Client: My target is DNA topoisomerase III from Bacillota, possibly just one domain: MFQTERVVIGKCPRCGESVYEGKKNYYCGNRACQFVMWKNDRFFEERGKAFTPKIAAALLKDGKAKVKGLRSMKTGKTYDGTVLLADTGGKYVNYRVEQRGKN
The starting antibody Fv is: VH: EVQLVESGGGLVQPGGSLRLSCAASGFTSSIKQMHWVRQAPGKGLEWVASIFLNTGRSSYADSVKGRFTISADTSKNTAYLQMNSLRAEDTAVYYCARLGYDEGGTILGFAYWGQGTLVTVSS VL: DIQMTQSPSSLSASVGDRVTITCRASQSIYNELAWYQQKPGKAPKLLIYSASTLQSGVPSRFSGSRSGTDFTLTISSLQPEDFATYYCQQFDLIPLTFGQGTKVEIK

Structure prediction before any mutation:
Amino acid sequence: MFQTERVVIGKCPRCGESVYEGKKNYYCGNRACQFVMWKNDRFFEERGKAFTPKIAAALLKDGKAKVKGLRSMKTGKTYDGTVLLADTGGKYVNYRVEQRGKN
Amino acid sequence: EVQLVESGGGLVQPGGSLRLSCAASGFTSSIKQMHWVRQAPGKGLEWVASIFLNTGRSSYADSVKGRFTISADTSKNTAYLQMNSLRAEDTAVYYCARLGYDEGGTILGFAYWGQGTLVTVSS
Amino acid sequence: DIQMTQSPSSLSASVGDRVTITCRASQSIYNELAWYQQKPGKAPKLLIYSASTLQSGVPSRFSGSRSGTDFTLTISSLQPEDFATYYCQQFDLIPLTFGQGTKVEIK
């Protein structure tokens, strides 16, 4: 028995090929591209947020995702914010929370 | 030989527009990204914008967001920087730059630079 | 955004001197740092990438190191062609950012 149909969640921002949901990651099908978003990425783990396919798809589509229930690493309190795909094109894919400015 | 050549610089009044071009030639592998980096006279380097050539996905420094647009024509190996609503602080030499990669795909930083094109924004 | 704080802003040195330039990142950037040399009227030239790896064709007197968020470029024995301005630059996060530069002048 083999269940090999890969679930497409979006297009790769680097090369434009399909990004698939794997068990541990969201990965570009183009082997030469090496674009991978890990479900256990420290950015999301440190903020107490599961890196769901919905968030990943929004990042792939829009370069950003509105995310509820992020945990502040400083205070432990939860907040809502916009997560940006801050990818340099390097070995790892990185993220940041969009700053709304200081009050 | 491998070259990046900028063009389109010049003198423009505040509020004006210019379009810079960066033509790449002599590269044996496909170009994945192009960047613009600027340097005001006597000042340091400032990253301005980048684009992934295959998708058009682009990013901008906050200082230029909403005013500048990076684009590319992959058939010509050329990147462009459309600069609108220009200000005196945009006066700089504008370099295009390309990332280098090792055999394993590790980014080497900006291994390739053009000669720069001067943009002067003055009344 | 990641701020890169480079020091000193300038220094004077003689041929043969050991020169050390430092760059501090405002947050962890791992080893995602490059060093560039720039001479007047010229584009920057890549010296070191991944904090410590020497670019092809760059003399072995140049070296880079990292301790936490502090990065160091060292020129072990300064040569006449090394009088230039040096910049660090991080690749960990968009927007990419440079240090403000260090001008190395002849004494």
How does it sit?

Consultant: Structures and binding effects here are all computed, not measured. Numbering runs sequentially along each chain; HC and LC mark the antibody's heavy and light chains, and unmarked residues are the target's. HC CDR-H2 covers the target's Pro13–Cys15 loop. LC CDR-L3 lies along the Ala86–Arg96 stretch, which HC Gln33 also reaches.

Client: With HC T55I and LC D92L, does it bind more or less avidly?

Consultant: Far less avidly, the prediction suggests, with no reliable pose. HC Thr55 hydrogen-bonds to the Pro13 backbone, and LC Asp92 to Asn94. Neither new side chain can hydrogen-bond, though either change could be responsible.

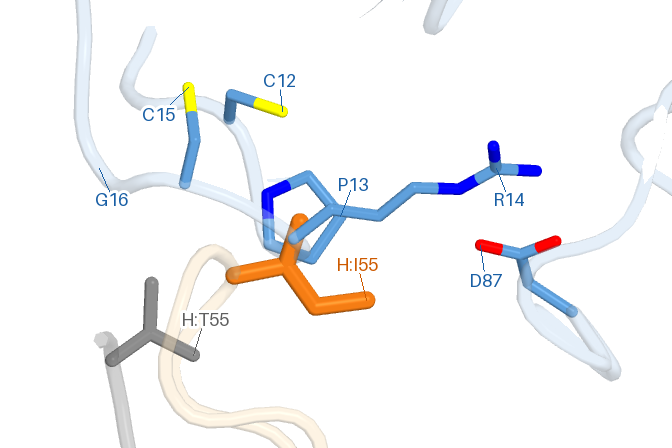
HC T55I overlaid on the earlier pose near Pro13 and Cys15, with the old side chain gray, the new orange and target residues blue. Only one of the repeated predictions is pictured each time, with dashes for its possible hydrogen bonds; the description keeps to bonds found in a majority of the models.

Client: After HC F52T and LC D92N, how well does it bind?

Consultant: Probably less well, by prediction. HC Phe52 rests against Arg14 and Gly89, whereas threonine only grazes Pro13 and Arg14. LC Asn92 keeps just its backbone bond to Asn94, and LC Tyr30 loses its bond to Arg42. Any of these losses may matter.

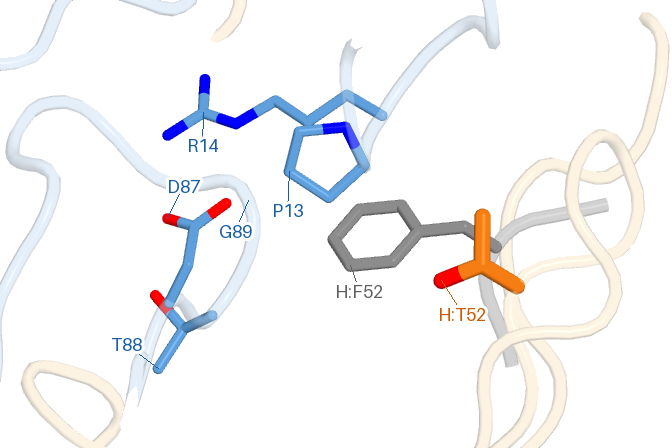
HC F52T beside Pro13, Arg14 and Gly89.

Client: Does HC Q33K tighten or loosen the modelled complex?

Consultant: It loosens it greatly, leaving the pose uncertain. The glutamine hydrogen-bonds to the Thr88 backbone, and a longer, charged lysine presumably fits that spot poorly.

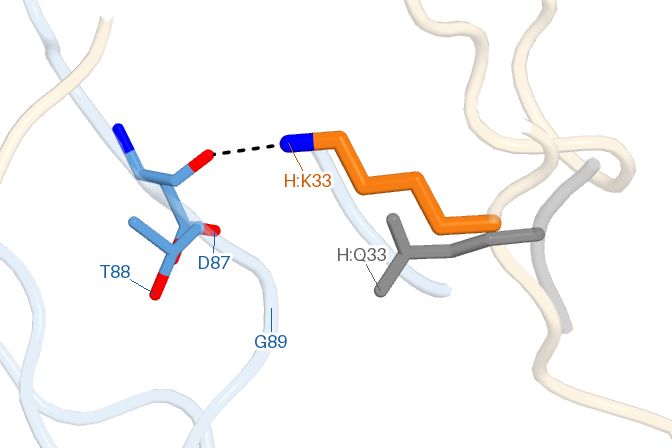
HC Q33K beside Asp87, Thr88 and Gly89.

Client: Is binding more or less avid with LC L93Q?

Consultant: Apparently neither; predicted binding looks unchanged. Leucine leans on Ala86, while glutamine brushes it and several neighbors, so that hydrophobic contact seems dispensable.

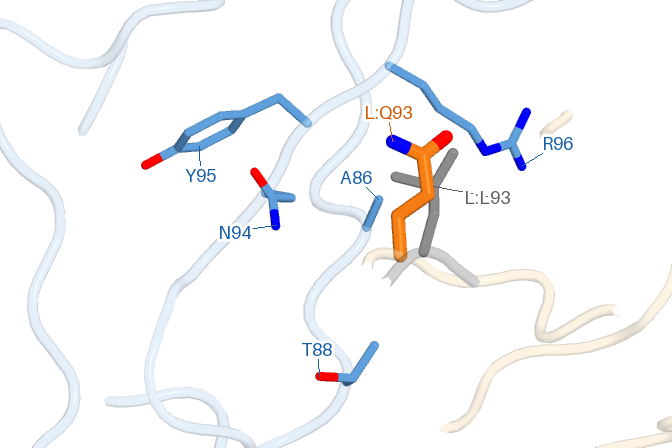
LC L93Q near Ala86, Asn94 and Arg96.

Client: How well does the HC F52N mutant bind?

Consultant: Much less well in the model, with no convincing placement. A small polar amide probably cannot replace the ring's broad contact with Arg14 and Gly89.

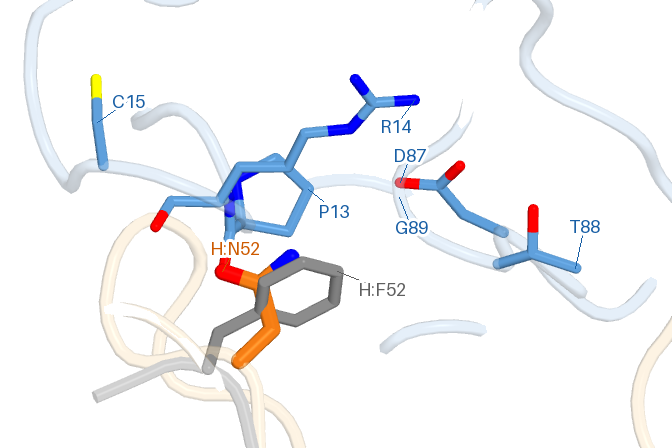
HC F52N overlaid on the earlier pose near Arg14 and Gly89.

Client: What do HC T55V and LC I94Y do to the complex?

Consultant: They loosen it sharply in the computation, and no dependable pose emerges. Valine mimics threonine's shape but lacks a hydroxyl to offer Pro13. Tyrosine may crowd the place where LC Ile94 meets Ala86 and Thr88 and makes backbone bonds. Their effects cannot be separated.

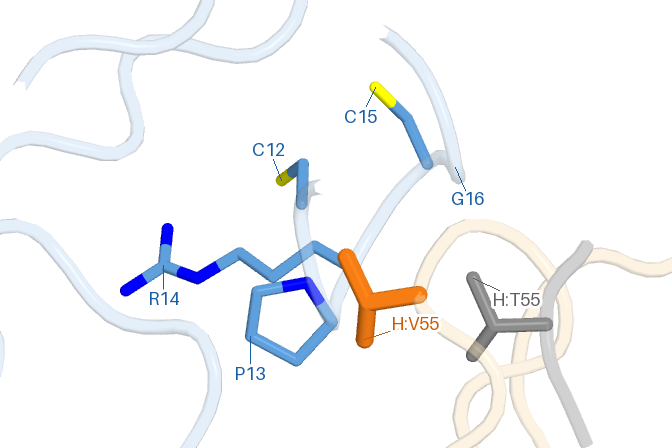
HC T55V overlaid on the earlier pose near Pro13 and Cys15.

Client: More or less avid with HC F52W?

Consultant: Predicted to be far less avid, with the pose in doubt. Tryptophan is aromatic too, but perhaps too bulky between Arg14 and Gly89. With the smaller replacements, this suggests a space sized for phenylalanine.

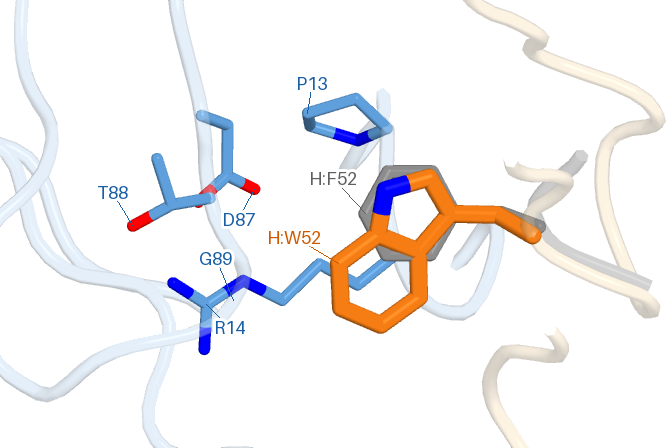
HC F52W beside Arg14 and Gly89.

Client: How is binding after HC Q33L and HC R57M?

Consultant: It is expected to be weaker. HC Leu33 gives up the Thr88 bond. HC Met57 still touches Pro13 but lacks arginine's bond to the Leu60 backbone. New contacts, HC Ser30 with Ala32 and HC Ile107 with Thr88, apparently don't compensate.

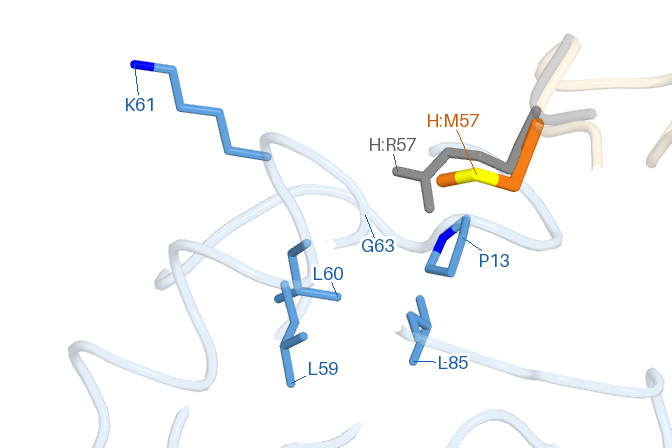
HC R57M near Pro13 and Leu60.

Client: Does HC R57K alone tighten or loosen things?

Consultant: It loosens the modelled complex. Lysine keeps the charge and the Pro13 contact but misses Leu60. LC Leu93 also leaves Ala86, and LC Ile94 loses its backbone bond there, so the cost may lie partly across the interface.

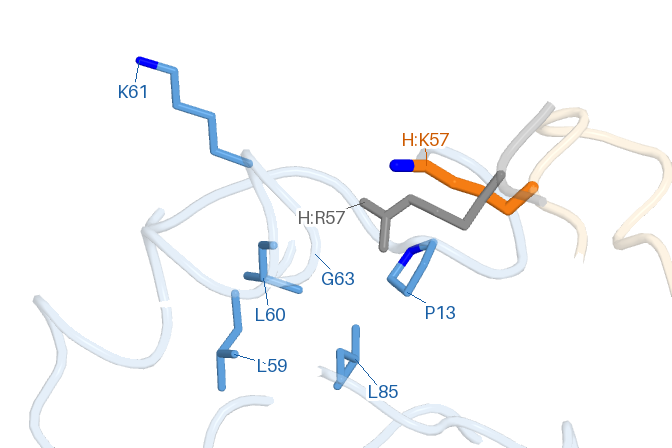
HC R57K near Pro13 and Leu60.

Client: With HC N54K, is it more or less avid?

Consultant: More avid, the model suggests, so this change is kept. Lysine lies against Cys15, as asparagine does. Elsewhere, LC Asp1 gains a salt bridge with Arg96, while LC Tyr30 loses its bond to Arg42. The local contacts don't explain the gain.

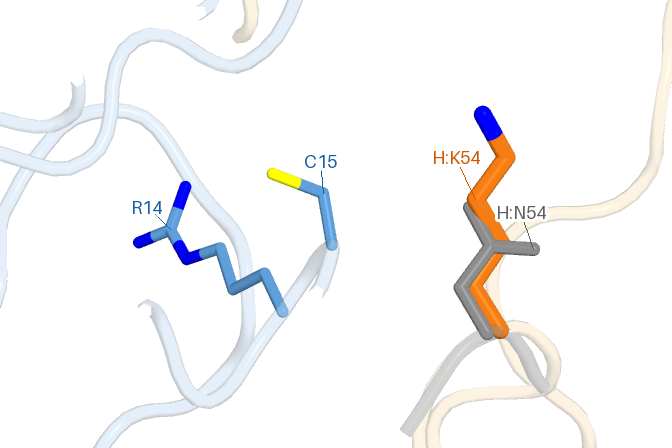
HC N54K beside Arg14 and Cys15.

Client: How well does it bind on adding HC L108F and LC L96A?

Consultant: Probably better than the best design so far, by prediction, and both are carried forward. HC Leu108 in CDR-H3 has no lasting contact, but phenylalanine reaches Gly90 and Lys91, while HC Ile107 leaves Gly90. LC residue 96 only skims Thr88 before and after. HC Lys32 gains a bond to Ala32, HC Phe52 meets Asp87, and LC Asp92 loses its backbone bond to Asn94. The new ring is a plausible cause, but neither change is tested alone.

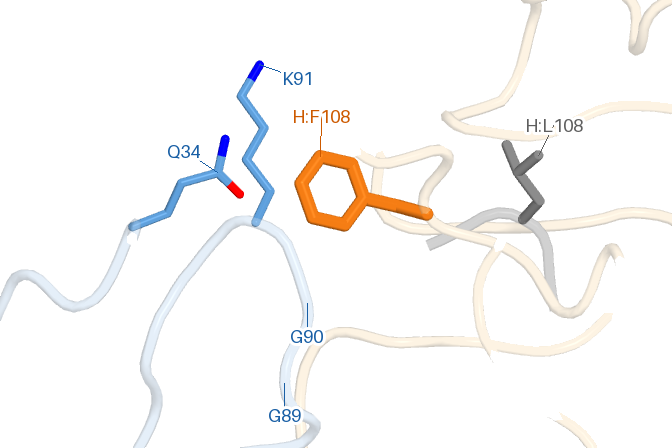
HC L108F beside Gly90 and Lys91.

Client: Does LC Y30R make the complex tighter or looser?

Consultant: Tighter in the model, and it joins the best design so far. This CDR-L1 tyrosine touches Arg42 and Tyr92; arginine keeps only Tyr92. LC Ser28 also lets go of Arg42, while LC Asp92 regains its backbone bond to Asn94. Arginine suits an aromatic neighbor, which may help.

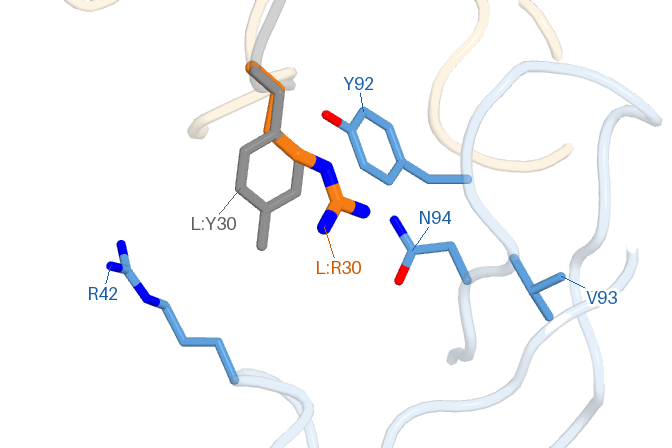
LC Y30R near Arg42 and Tyr92.

Client: Does LC F91N raise or lower avidity?

Consultant: Neither, as predicted, so phenylalanine stays. The backbone bond to Thr88 survives, and asparagine swaps the ring's packing against Thr88 and Gly90 for another hydrogen bond to Thr88, apparently an even trade.

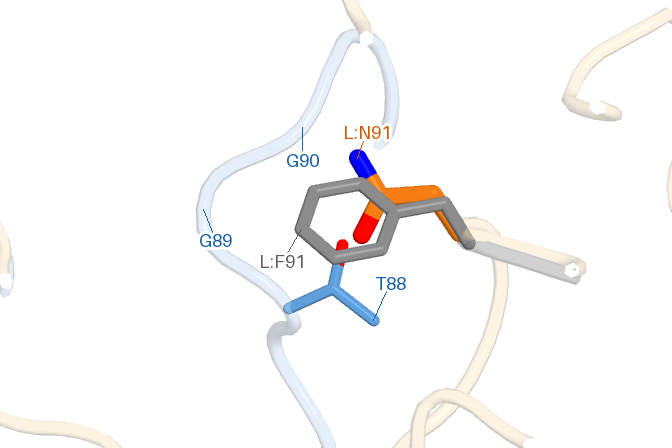
LC F91N beside Thr88 and Gly90.

Client: How well does the LC E32N mutant bind?

Consultant: Less well than the best design so far, the model indicates. Glutamate lies against Lys91 and Tyr92, and the shorter, neutral asparagine holds neither. The LC Arg30 contact with Tyr92 and the Arg96 salt bridge also go, despite new CDR-H3 bonds to Gln34. Reach, and perhaps negative charge near Lys91, seem to matter.

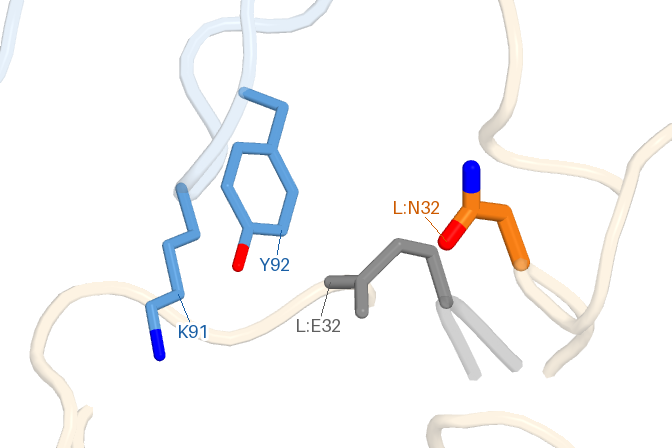
LC E32N beside Lys91 and Tyr92.

Client: Do HC Q33H and HC R57G tighten or loosen it?

Consultant: They loosen the computed complex greatly. Histidine loses the Thr88 bond and only grazes Gly89. Glycine gives up Pro13 and the bonds that arginine now makes to the Leu60 and Lys61 backbones. Either could dominate.

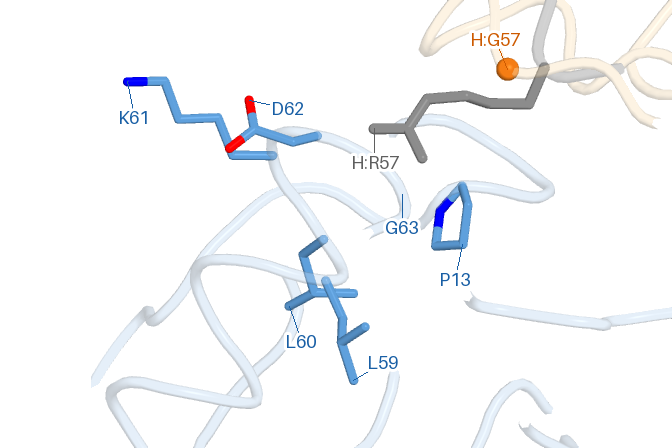
HC R57G near Pro13, Leu60 and Lys61.

Client: More or less avid with HC Q33L and HC F52I?

Consultant: Far less, by prediction, and no trustworthy pose remains. Leucine cannot supply the side-chain bond to Thr88, and branched isoleucine probably cannot match a flat ring against Arg14, Asp87 and Gly89.

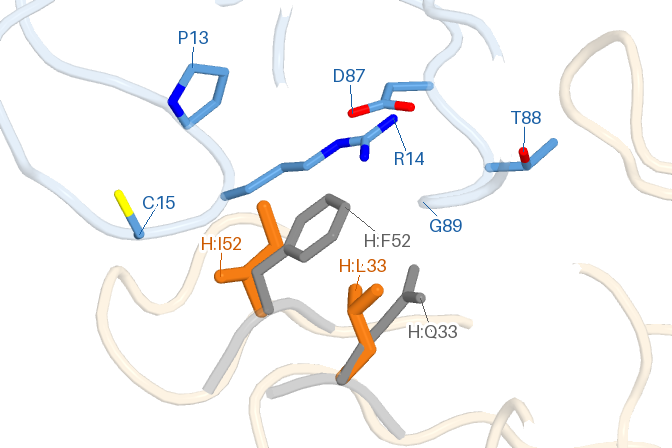
HC F52I and HC Q33L overlaid on the earlier pose near Arg14, Thr88 and Gly89.

Client: How well does it bind after HC R57A?

Consultant: Probably about as well in the model; arginine stays. Alanine still touches Pro13 without bonding to Leu60 or Lys61, so those bonds look optional here. Lysine's poorer result, in an earlier design, therefore may not reflect the lost Leu60 bond. The methionine and glycine mutants also change HC Gln33, which could account for their losses.

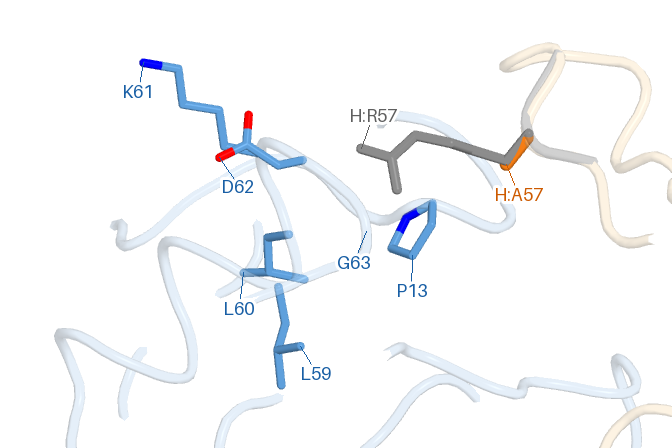
HC R57A near Pro13, Leu60 and Lys61.

Client: Which design comes out best overall?

Consultant: The one with HC N54K, HC L108F, LC Y30R and LC L96A, predicted to bind far better than the start, with a confidently modelled interface: VH: EVQLVESGGGLVQPGGSLRLSCAASGFTSSIKQMHWVRQAPGKGLEWVASIFLKTGRSSYADSVKGRFTISADTSKNTAYLQMNSLRAEDTAVYYCARLGYDEGGTIFGFAYWGQGTLVTVSS VL: DIQMTQSPSSLSASVGDRVTITCRASQSIRNELAWYQQKPGKAPKLLIYSASTLQSGVPSRFSGSRSGTDFTLTISSLQPEDFATYYCQQFDLIPATFGQGTKVEIK

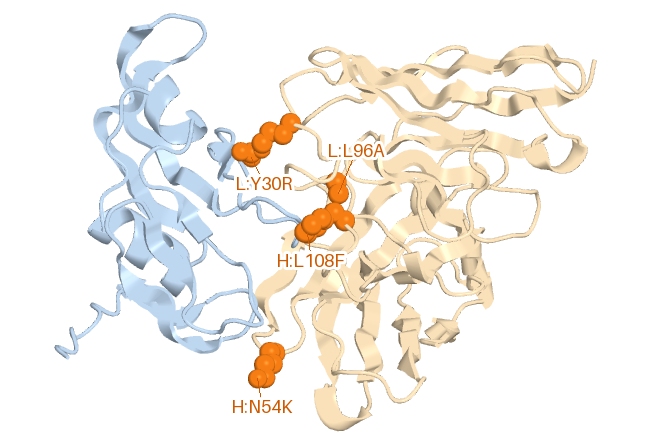
The final complex, with the target pale blue, the binder pale orange and changed side chains as orange spheres.

Client: So what does this target want from a binder?

Consultant: The predictions favor a grip on both the Pro13–Cys15 loop and the Ala86–Arg96 stretch. They favor HC Gln33 bonding to the Thr88 backbone, HC Phe52 against Arg14 and Gly89, and HC Lys54 beside Cys15. LC Glu32 and LC Arg30 suit the surface around Lys91 and Tyr92. HC Phe108 over Gly90 looks useful, alongside LC Ala96. HC Thr55, LC Asp92 and LC Ile94 are worth keeping for their hydrogen bonds, though they are only changed in pairs.

There is some freedom at LC 91 and LC 93, and HC 57 accepts alanine. The predictions argue against lysine at HC 33 or HC 57, smaller or larger replacements for HC Phe52, shortening LC Glu32 to asparagine, and combinations that replace hydrogen-bonding side chains with hydrophobic ones.